Interviewer: The target is CyaY, an iron-sulfur cluster assembly protein from Rhodospirillales: MELSAFETIADTTLGSYAEIIDEAIGDVADVDFQSGILTIELDSGGQYVINKQAPTRQVWVSSPVSGASHFTYEDGVWRATRSDDVLAEMLSKELTDKTGVTVAL

The starting design is an antibody Fv: VH: EVQLQESGTELVKPGASVKISCKASGYTFTDYLMHWVKQRPEQGLEWIGYINPKKGRAKYNEKFKVKATLTADQSSSTAYMQLNSLTSEDSAVYFCKRIESLESGEEYWGQGTTLTVSS VL: DIELTQSPSSLSASLGGKVTITCKASQDIFYELGWYQHKPGKGPRLLIHYASTLQPGIPSRFRGSGSGRDYSFSISNLEGGDIATYYCLQYVDPETFGGGTKLEIK

The predicted pose of the binder on its target:
Amino acid sequence: MELSAFETIADTTLGSYAEIIDEAIGDVADVDFQSGILTIELDSGGQYVINKQAPTRQVWVSSPVSGASHFTYEDGVWRATRSDDVLAEMLSKELTDKTGVTVAL
Amino acid sequence: EVQLQESGTELVKPGASVKISCKASGYTFTDYLMHWVKQRPEQGLEWIGYINPKKGRAKYNEKFKVKATLTADQSSSTAYMQLNSLTSEDSAVYFCKRIESLESGEEYWGQGTTLTVSS
Amino acid sequence: DIELTQSPSSLSASLGGKVTITCKASQDIFYELGWYQHKPGKGPRLLIHYASTLQPGIPSRFRGSGSGRDYSFSISNLEGGDIATYYCLQYVDPETFGGGTKLEIK
């Protein structure tokens, strides 16, 4: 994947996630997206850090639920290199389970 | 105890196809990807691809995209690799392996399947 | 794909000695590199993951180091049982192996 394509897709993905997550759970989480880093600090405890890793063309996730994972853009979705999980599905499930509020990314 | 049991040695003719199996036990088969690796003495090790047993989705090294087809059978906890249009270059030892998260480094290998393609 | 240039392709060394094998990636791989020992008739054995973390049961005379694109693997106090071919593997995506290093001990 070309660097410019990666930057566009990753920024669009994380920007969209920040908006959707803040709208859904902003009352129970602190959602921040700056400089290619999306952070989600849950009031209940635990922190997500989601960042672009341009040299590898990946999105990196640190989750208080599932730990560290790295995602590559494949066939229109971000897929985990070690589990094949889809990023949108994983975050939606984890955030919904943790907050009791539906998050649909 | 995690174990990966591969099918036995295969002797096949050029142009044929072969299906190599990897039976998993000691863990939940659908929770982990199954990877395949080719080993030749002069060429070393090459990653072929993986199969997601839960979804049936496979990912391939571009070099093997046409040569190999990866599948899984959840009911038997068995991963399969089919190799098509066999040539002498396909003669190798083939390993299945299961990997863990980025953090743990746990890794389990099958014993290897020796494939000999002879004219 | 990320290429790994492994050097040297073969080594000869004395019992009790030390050898160093290098692995250079075509781009930064952020420690996502493993070192494997492969002996004829056996499956590959993971020795080191995440560039420098020793697997359980592997002697500390095996060491890995490096960062960015440049990684090294060393074996100290060489024993006859260390005769093998050694490989680096990067697992950023997709996985690729180095060309291997055959180690002989005189």

How does it sit?

Designer: Every structure here is a computed estimate, as is every gain, loss or tie. Binder residues carry H: or L: for heavy or light chain, numbered sequentially along each, and target residues have no prefix.

The heavy chain surrounds the target's T81–D84 loop, with H:L33 against it and H:Y50, H:N52 and H:R57 meeting D84. The light chain lies along neighbouring strands, where L:F30 rests on W60 and L:E32 hydrogen-bonds to H70. L:E95 forms a salt bridge with R82.

Interviewer: The first round is H:N52→S + H:E100→D. What happens?

Designer: Predicted affinity increases, and the pair enters the parent sequence, our running best. Both shorter residues keep their hydrogen bonds, serine to D84 and aspartate through its backbone to R82. H:K55 gains a hold on D84, while H:L33 and H:Y50 lose theirs. Neither change can be credited alone.

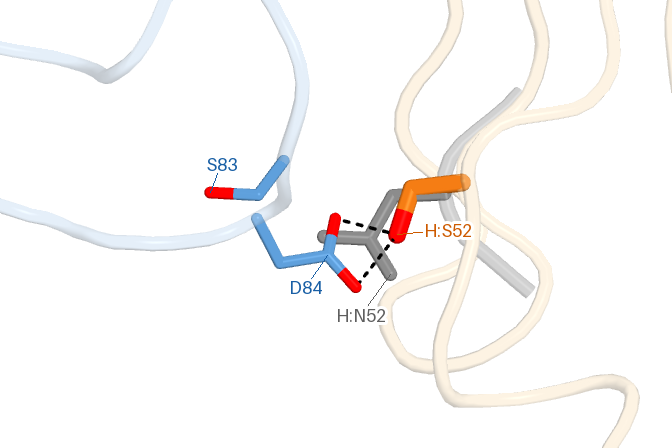
H:N52→S near S83 and D84, with the old side chain gray, the new one orange and target residues blue. Each close-up shows one of several predicted models, with close polar atoms joined by dashes; only those that persist from model to model count as bonds in the text.

Interviewer: What about L:D93→P?

Designer: It is a poorer predicted binder, so aspartate stays. Proline removes a negative charge near E74 and still touches T81, but loses T72. Next door, L:V92 loses its backbone hydrogen bond to Q58, suggesting that the rigid ring disturbs this CDR-L3 stretch.

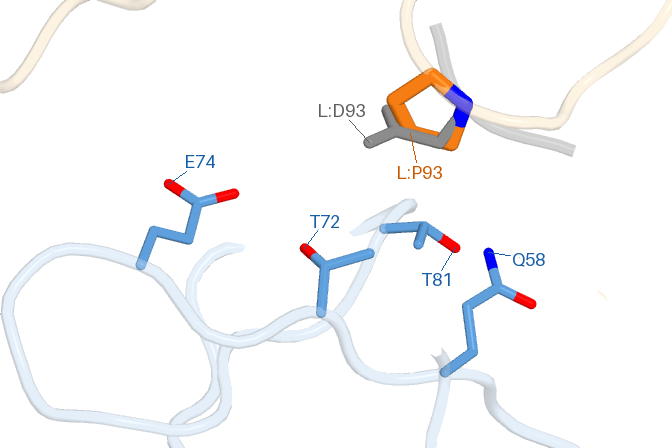
L:D93→P with Q58, T72, E74 and T81.

Interviewer: And H:K54→R + H:R57→Q?

Designer: The pair is far inferior by the score and is dropped. No reliable pose emerges. In CDR-H2, H:K54 has no consistent contact, whereas H:R57 lies against R79 and pairs with D84. Neutral glutamine cannot make that salt bridge, a plausible cause, though the changes are not separated.

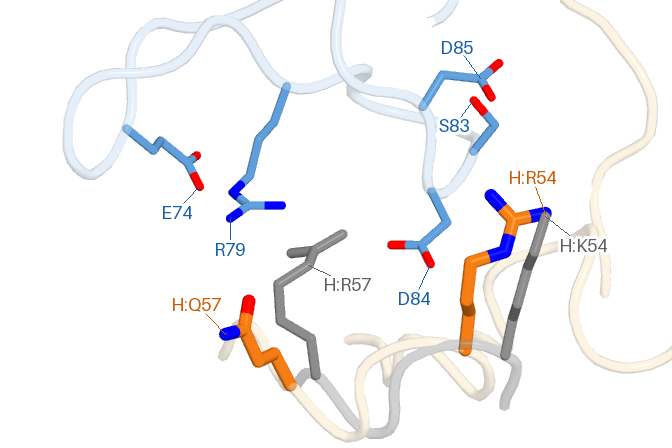
H:K54→R + H:R57→Q with E74, R79, S83, D84 and D85.

Interviewer: How does L:P94→Y fare?

Designer: It is a better predicted binder and joins the parent sequence. Proline makes no lasting contact, while tyrosine reaches T81 and hydrogen-bonds to T72 and E74. L:V92 also settles against W60. The added reach apparently outweighs L:F30 slipping off P55 and T56 and H:D100 losing its bond to R82.

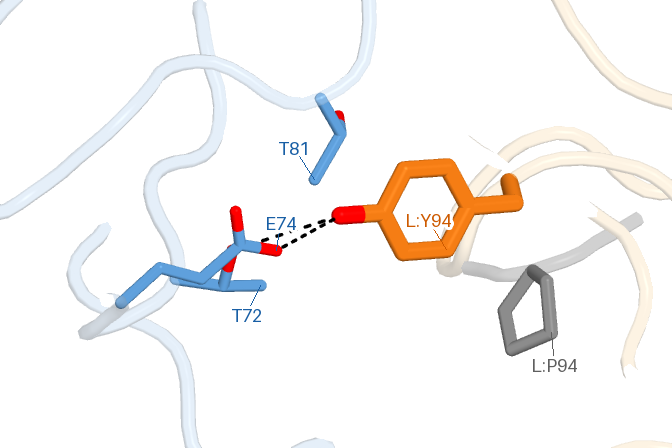
L:P94→Y with T72, E74 and T81.

Interviewer: What does L:Y94→F do?

Designer: Predicted affinity is about level, and tyrosine is retained. Without the hydroxyl, the bonds to T72 and E74 disappear, but the ring stays on T81. That suggests ring packing matters more here than those bonds.

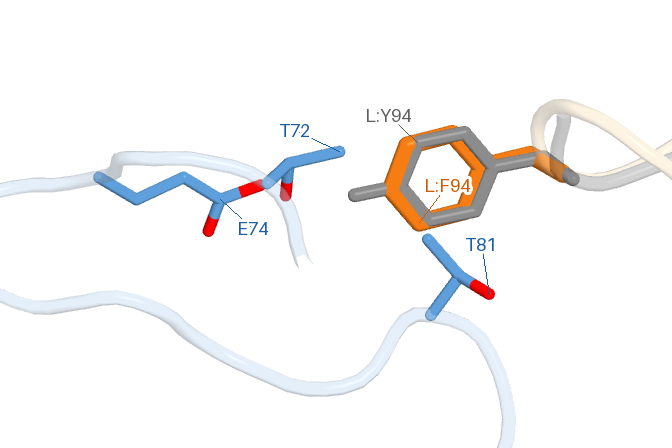
L:Y94→F with T72, E74 and T81.

Interviewer: Next is L:E32→Y.

Designer: The result is superior by the score and is carried forward. Glutamate in this CDR-L1 position already touches and hydrogen-bonds to H70. Tyrosine does both and also lies against W60, while the backbone of L:V92 gains a bond to H70. An aromatic ring probably suits these two target rings better than a carboxylate does.

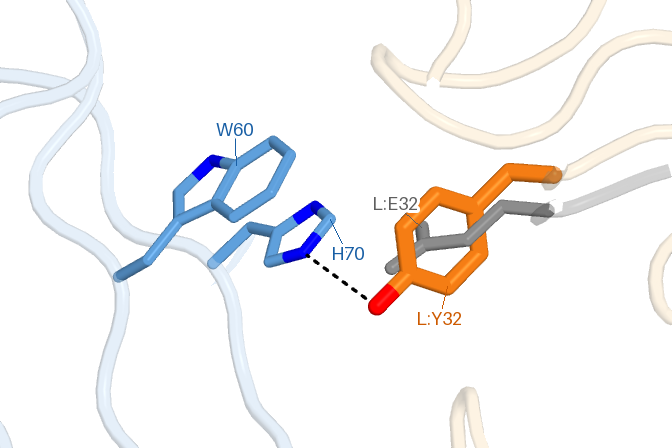
L:E32→Y with W60 and H70.

Interviewer: What comes of H:L33→Q?

Designer: Predicted affinity decreases, so leucine remains. Glutamine keeps this CDR-H1 position against R82 and S83 and adds a hydrogen bond to the T81 backbone, but H:K55 lets go of D84. The new bond may not repay the cost of taking a polar group out of water.

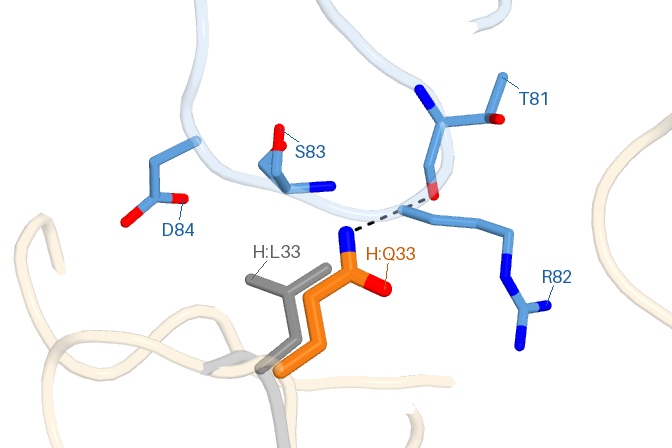
H:L33→Q with T81, R82, S83 and D84.

Interviewer: And H:Y50→H + H:D100→I?

Designer: By the score it is roughly a tie, leaving the parent sequence unchanged. Tyrosine only grazes A80 and T81, and histidine just brushes T81. Isoleucine gives up the backbone bond that H:D100 is again making to R82, leaving a faint touch. Neither position seems decisive here, although opposing effects could cancel.

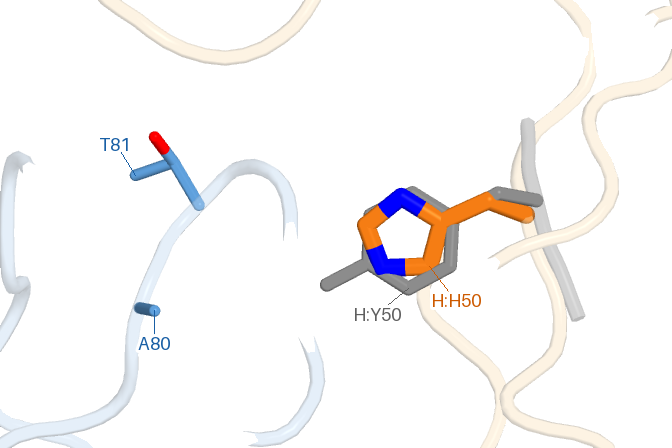
H:Y50→H with A80 and T81.

Interviewer: How about H:L33→Y?

Designer: It is a much poorer predicted binder and is set aside. Tyrosine keeps leucine's contacts and adds hydrogen bonds to D84 and the S83–D84 backbone. Meanwhile, H:K55 loses its bond to D84, and L:Y94 its bond to T72. The hydroxyl may be awkward to accommodate, but the contacts hardly explain so large a fall.

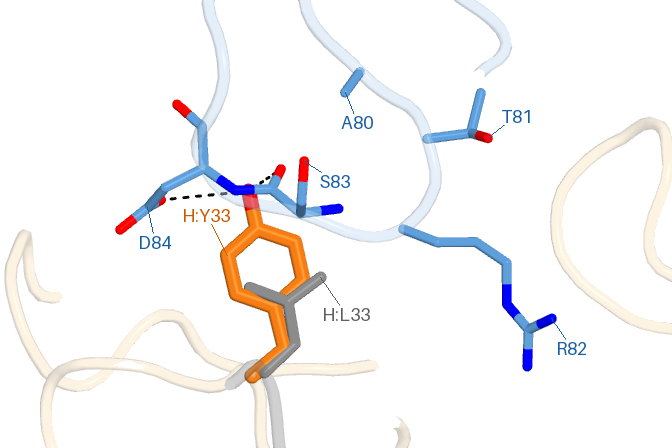
H:L33→Y with A80 and the T81–D84 loop.

Interviewer: And H:L33→W?

Designer: That is inferior by the score, and leucine is kept. Tryptophan spreads across T81 through D84 and hydrogen-bonds to D84, while H:K55 loses its bond there and H:R57 comes off R79. Its broader contact may come at its neighbours' expense.

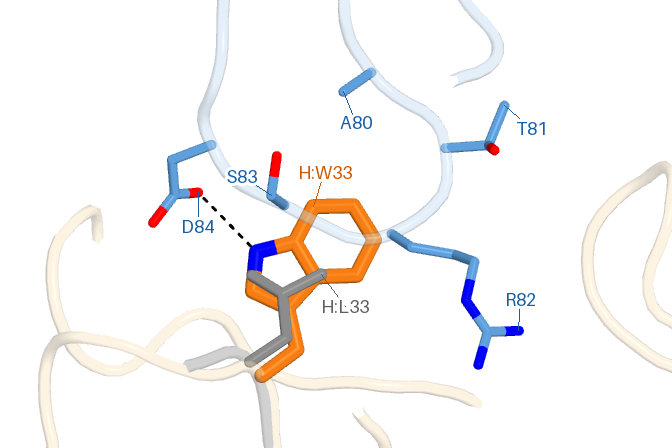
H:L33→W with A80 and the T81–D84 loop.

Interviewer: What happens with L:Y32→S?

Designer: Predicted affinity decreases sharply, so tyrosine stays. The model finds no dependable placement, leaving no new contacts to compare. Serine has a hydroxyl but presumably lacks the reach and surface to cover W60 and H70.

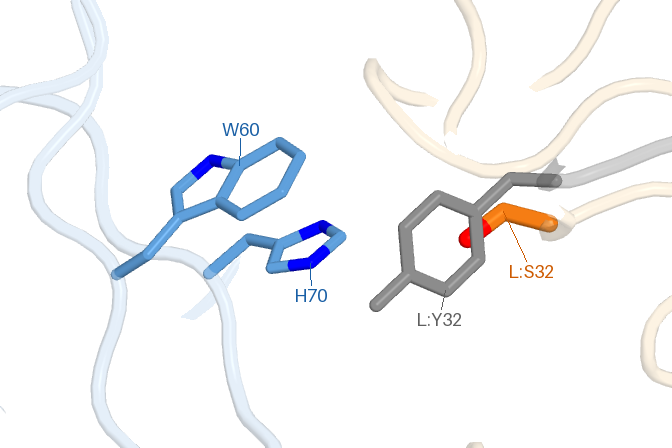
L:Y32→S with W60 and H70.

Interviewer: Now H:L33→F + L:Y94→F.

Designer: The pair is about equal by the score and is not adopted. H:F33 extends leucine's packing to D84, and L:F94 rests on T72 and T81 without tyrosine's hydrogen bonds. Since L:Y94→F was neutral earlier, phenylalanine seems tolerated at H:33.

H:K55 loses its D84 bond here too, so that loss alone cannot explain the other H:33 results. Glutamine, tyrosine and tryptophan all carry hydrogen-bonding groups, which suggests a preference for pure hydrocarbon.

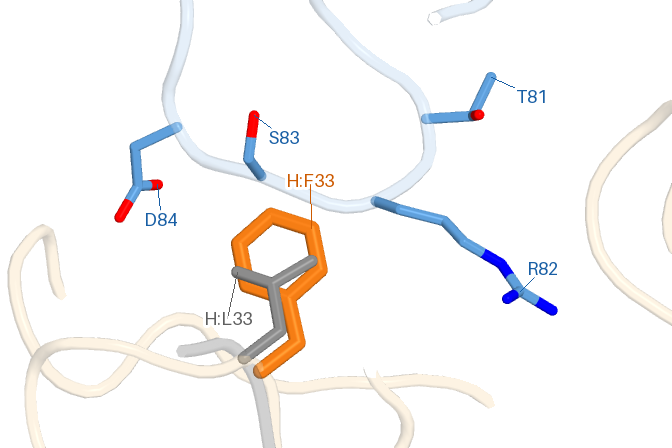
H:L33→F with T81, R82, S83 and D84.

Interviewer: What does L:V92→H give?

Designer: A far poorer predicted binder, which is discarded. Valine nestles against T56 and W60 while its backbone bonds to Q58 and H70. With histidine the pose becomes uncertain, perhaps because a larger, polar ring cannot fit where the backbone approaches so closely.

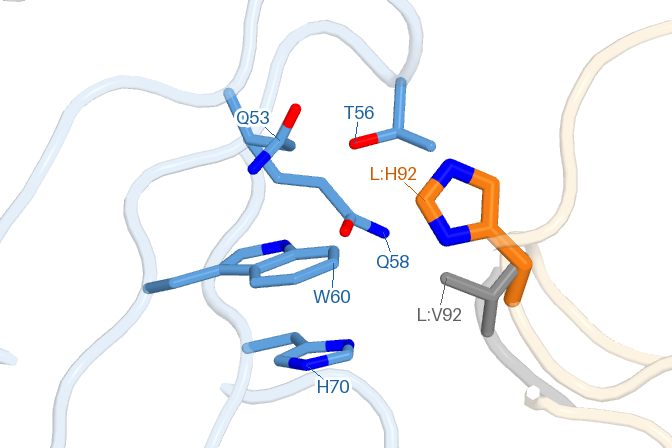
L:V92→H laid onto the earlier design's pose, with Q53, T56, Q58, W60 and H70.

Interviewer: And H:S52→N, restoring the original residue?

Designer: Predicted affinity increases, and asparagine returns to the parent sequence. It hydrogen-bonds to D84 as serine does, but also packs against it. H:Y50 regains D84 as H:K55 releases it, and L:Y94 now leans on T72. The first round's gain may therefore have come from H:E100→D, though the light chain has changed since.

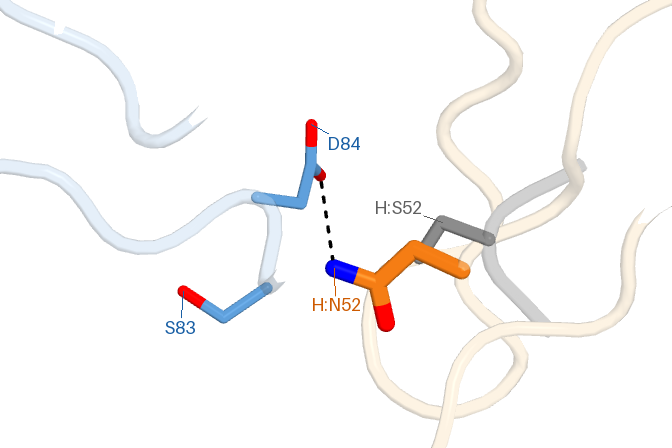
H:S52→N with S83 and D84.

Interviewer: How does L:Y94→H compare?

Designer: It is inferior by the score, so tyrosine holds its place. Histidine keeps T81 but loses the T72 packing and the E74 bond. Phenylalanine manages without that bond, so the smaller, more polar ring is the likelier problem.

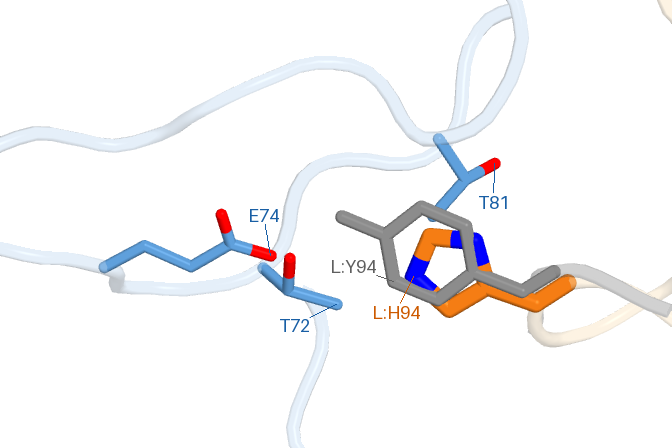
L:Y94→H with T72, E74 and T81.

Interviewer: What about L:E95→I?

Designer: Predicted affinity decreases steeply, and glutamate is retained. Isoleucine cannot form the salt bridge to R82 and finds no stable contact. The binder shifts, with H:I99 leaving R82 and H:L102 leaving A68 and S69. The charge pair appears to anchor the whole arrangement.

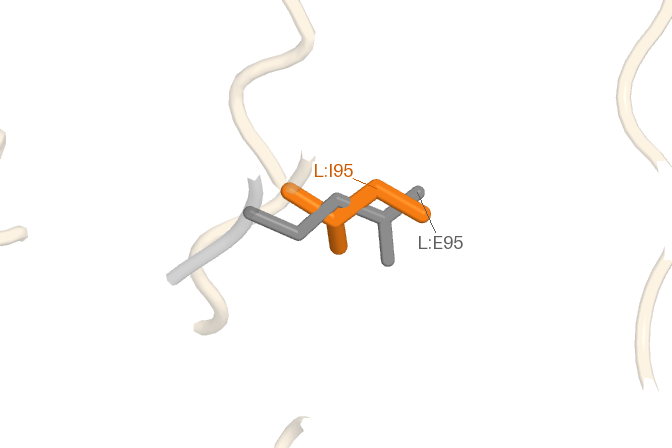
L:E95→I with the old binder laid onto the new pose and no target residue close enough to draw.

Interviewer: Which design is best overall?

Designer: The parent sequence from round fourteen: VH: EVQLQESGTELVKPGASVKISCKASGYTFTDYLMHWVKQRPEQGLEWIGYINPKKGRAKYNEKFKVKATLTADQSSSTAYMQLNSLTSEDSAVYFCKRIDSLESGEEYWGQGTTLTVSS VL: DIELTQSPSSLSASLGGKVTITCKASQDIFYYLGWYQHKPGKGPRLLIHYASTLQPGIPSRFRGSGSGRDYSFSISNLEGGDIATYYCLQYVDYETFGGGTKLEIK

It differs from the start by H:E100→D + L:E32→Y + L:P94→Y. It is a far better predicted binder, with a confidently modelled interface.

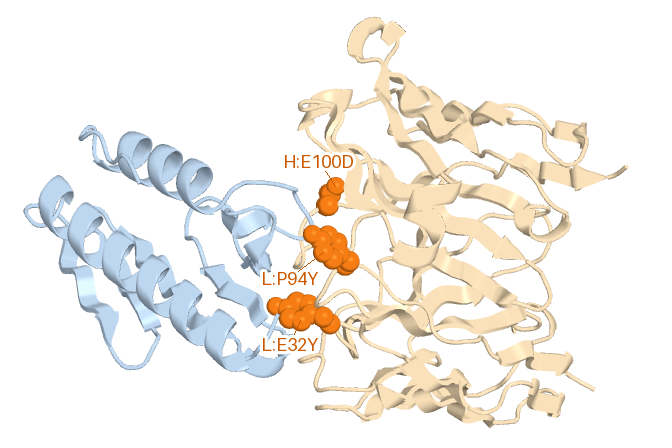
The final complex, with the target pale blue, the binder pale orange and side chains that differ from the start as orange spheres.

Interviewer: What does this target want from a binder?

Designer: On the strands, the predictions favor aromatic packing: tyrosine at L:32 against W60 and H70, and tyrosine or phenylalanine at L:94 against T81. Compact L:V92 lets the backbone reach Q58 and H70, while L:F30 and H:L102 cover the surrounding surface.

At the loop, they favor an acidic L:E95 facing R82, H:N52 alongside H:Y50 at D84, and a nonpolar residue such as leucine at H:33. The basic H:K55, H:R57 and H:K59 meet the target's E89, D84 and E74, although their individual worth is untested.

They weigh against hydrogen-bonding side chains at H:33, serine at L:32, histidine at L:92 or L:94, proline at L:93, and removing the charge at L:95 or, less certainly, H:57. An extra hydrogen bond alone is no assurance of higher predicted affinity.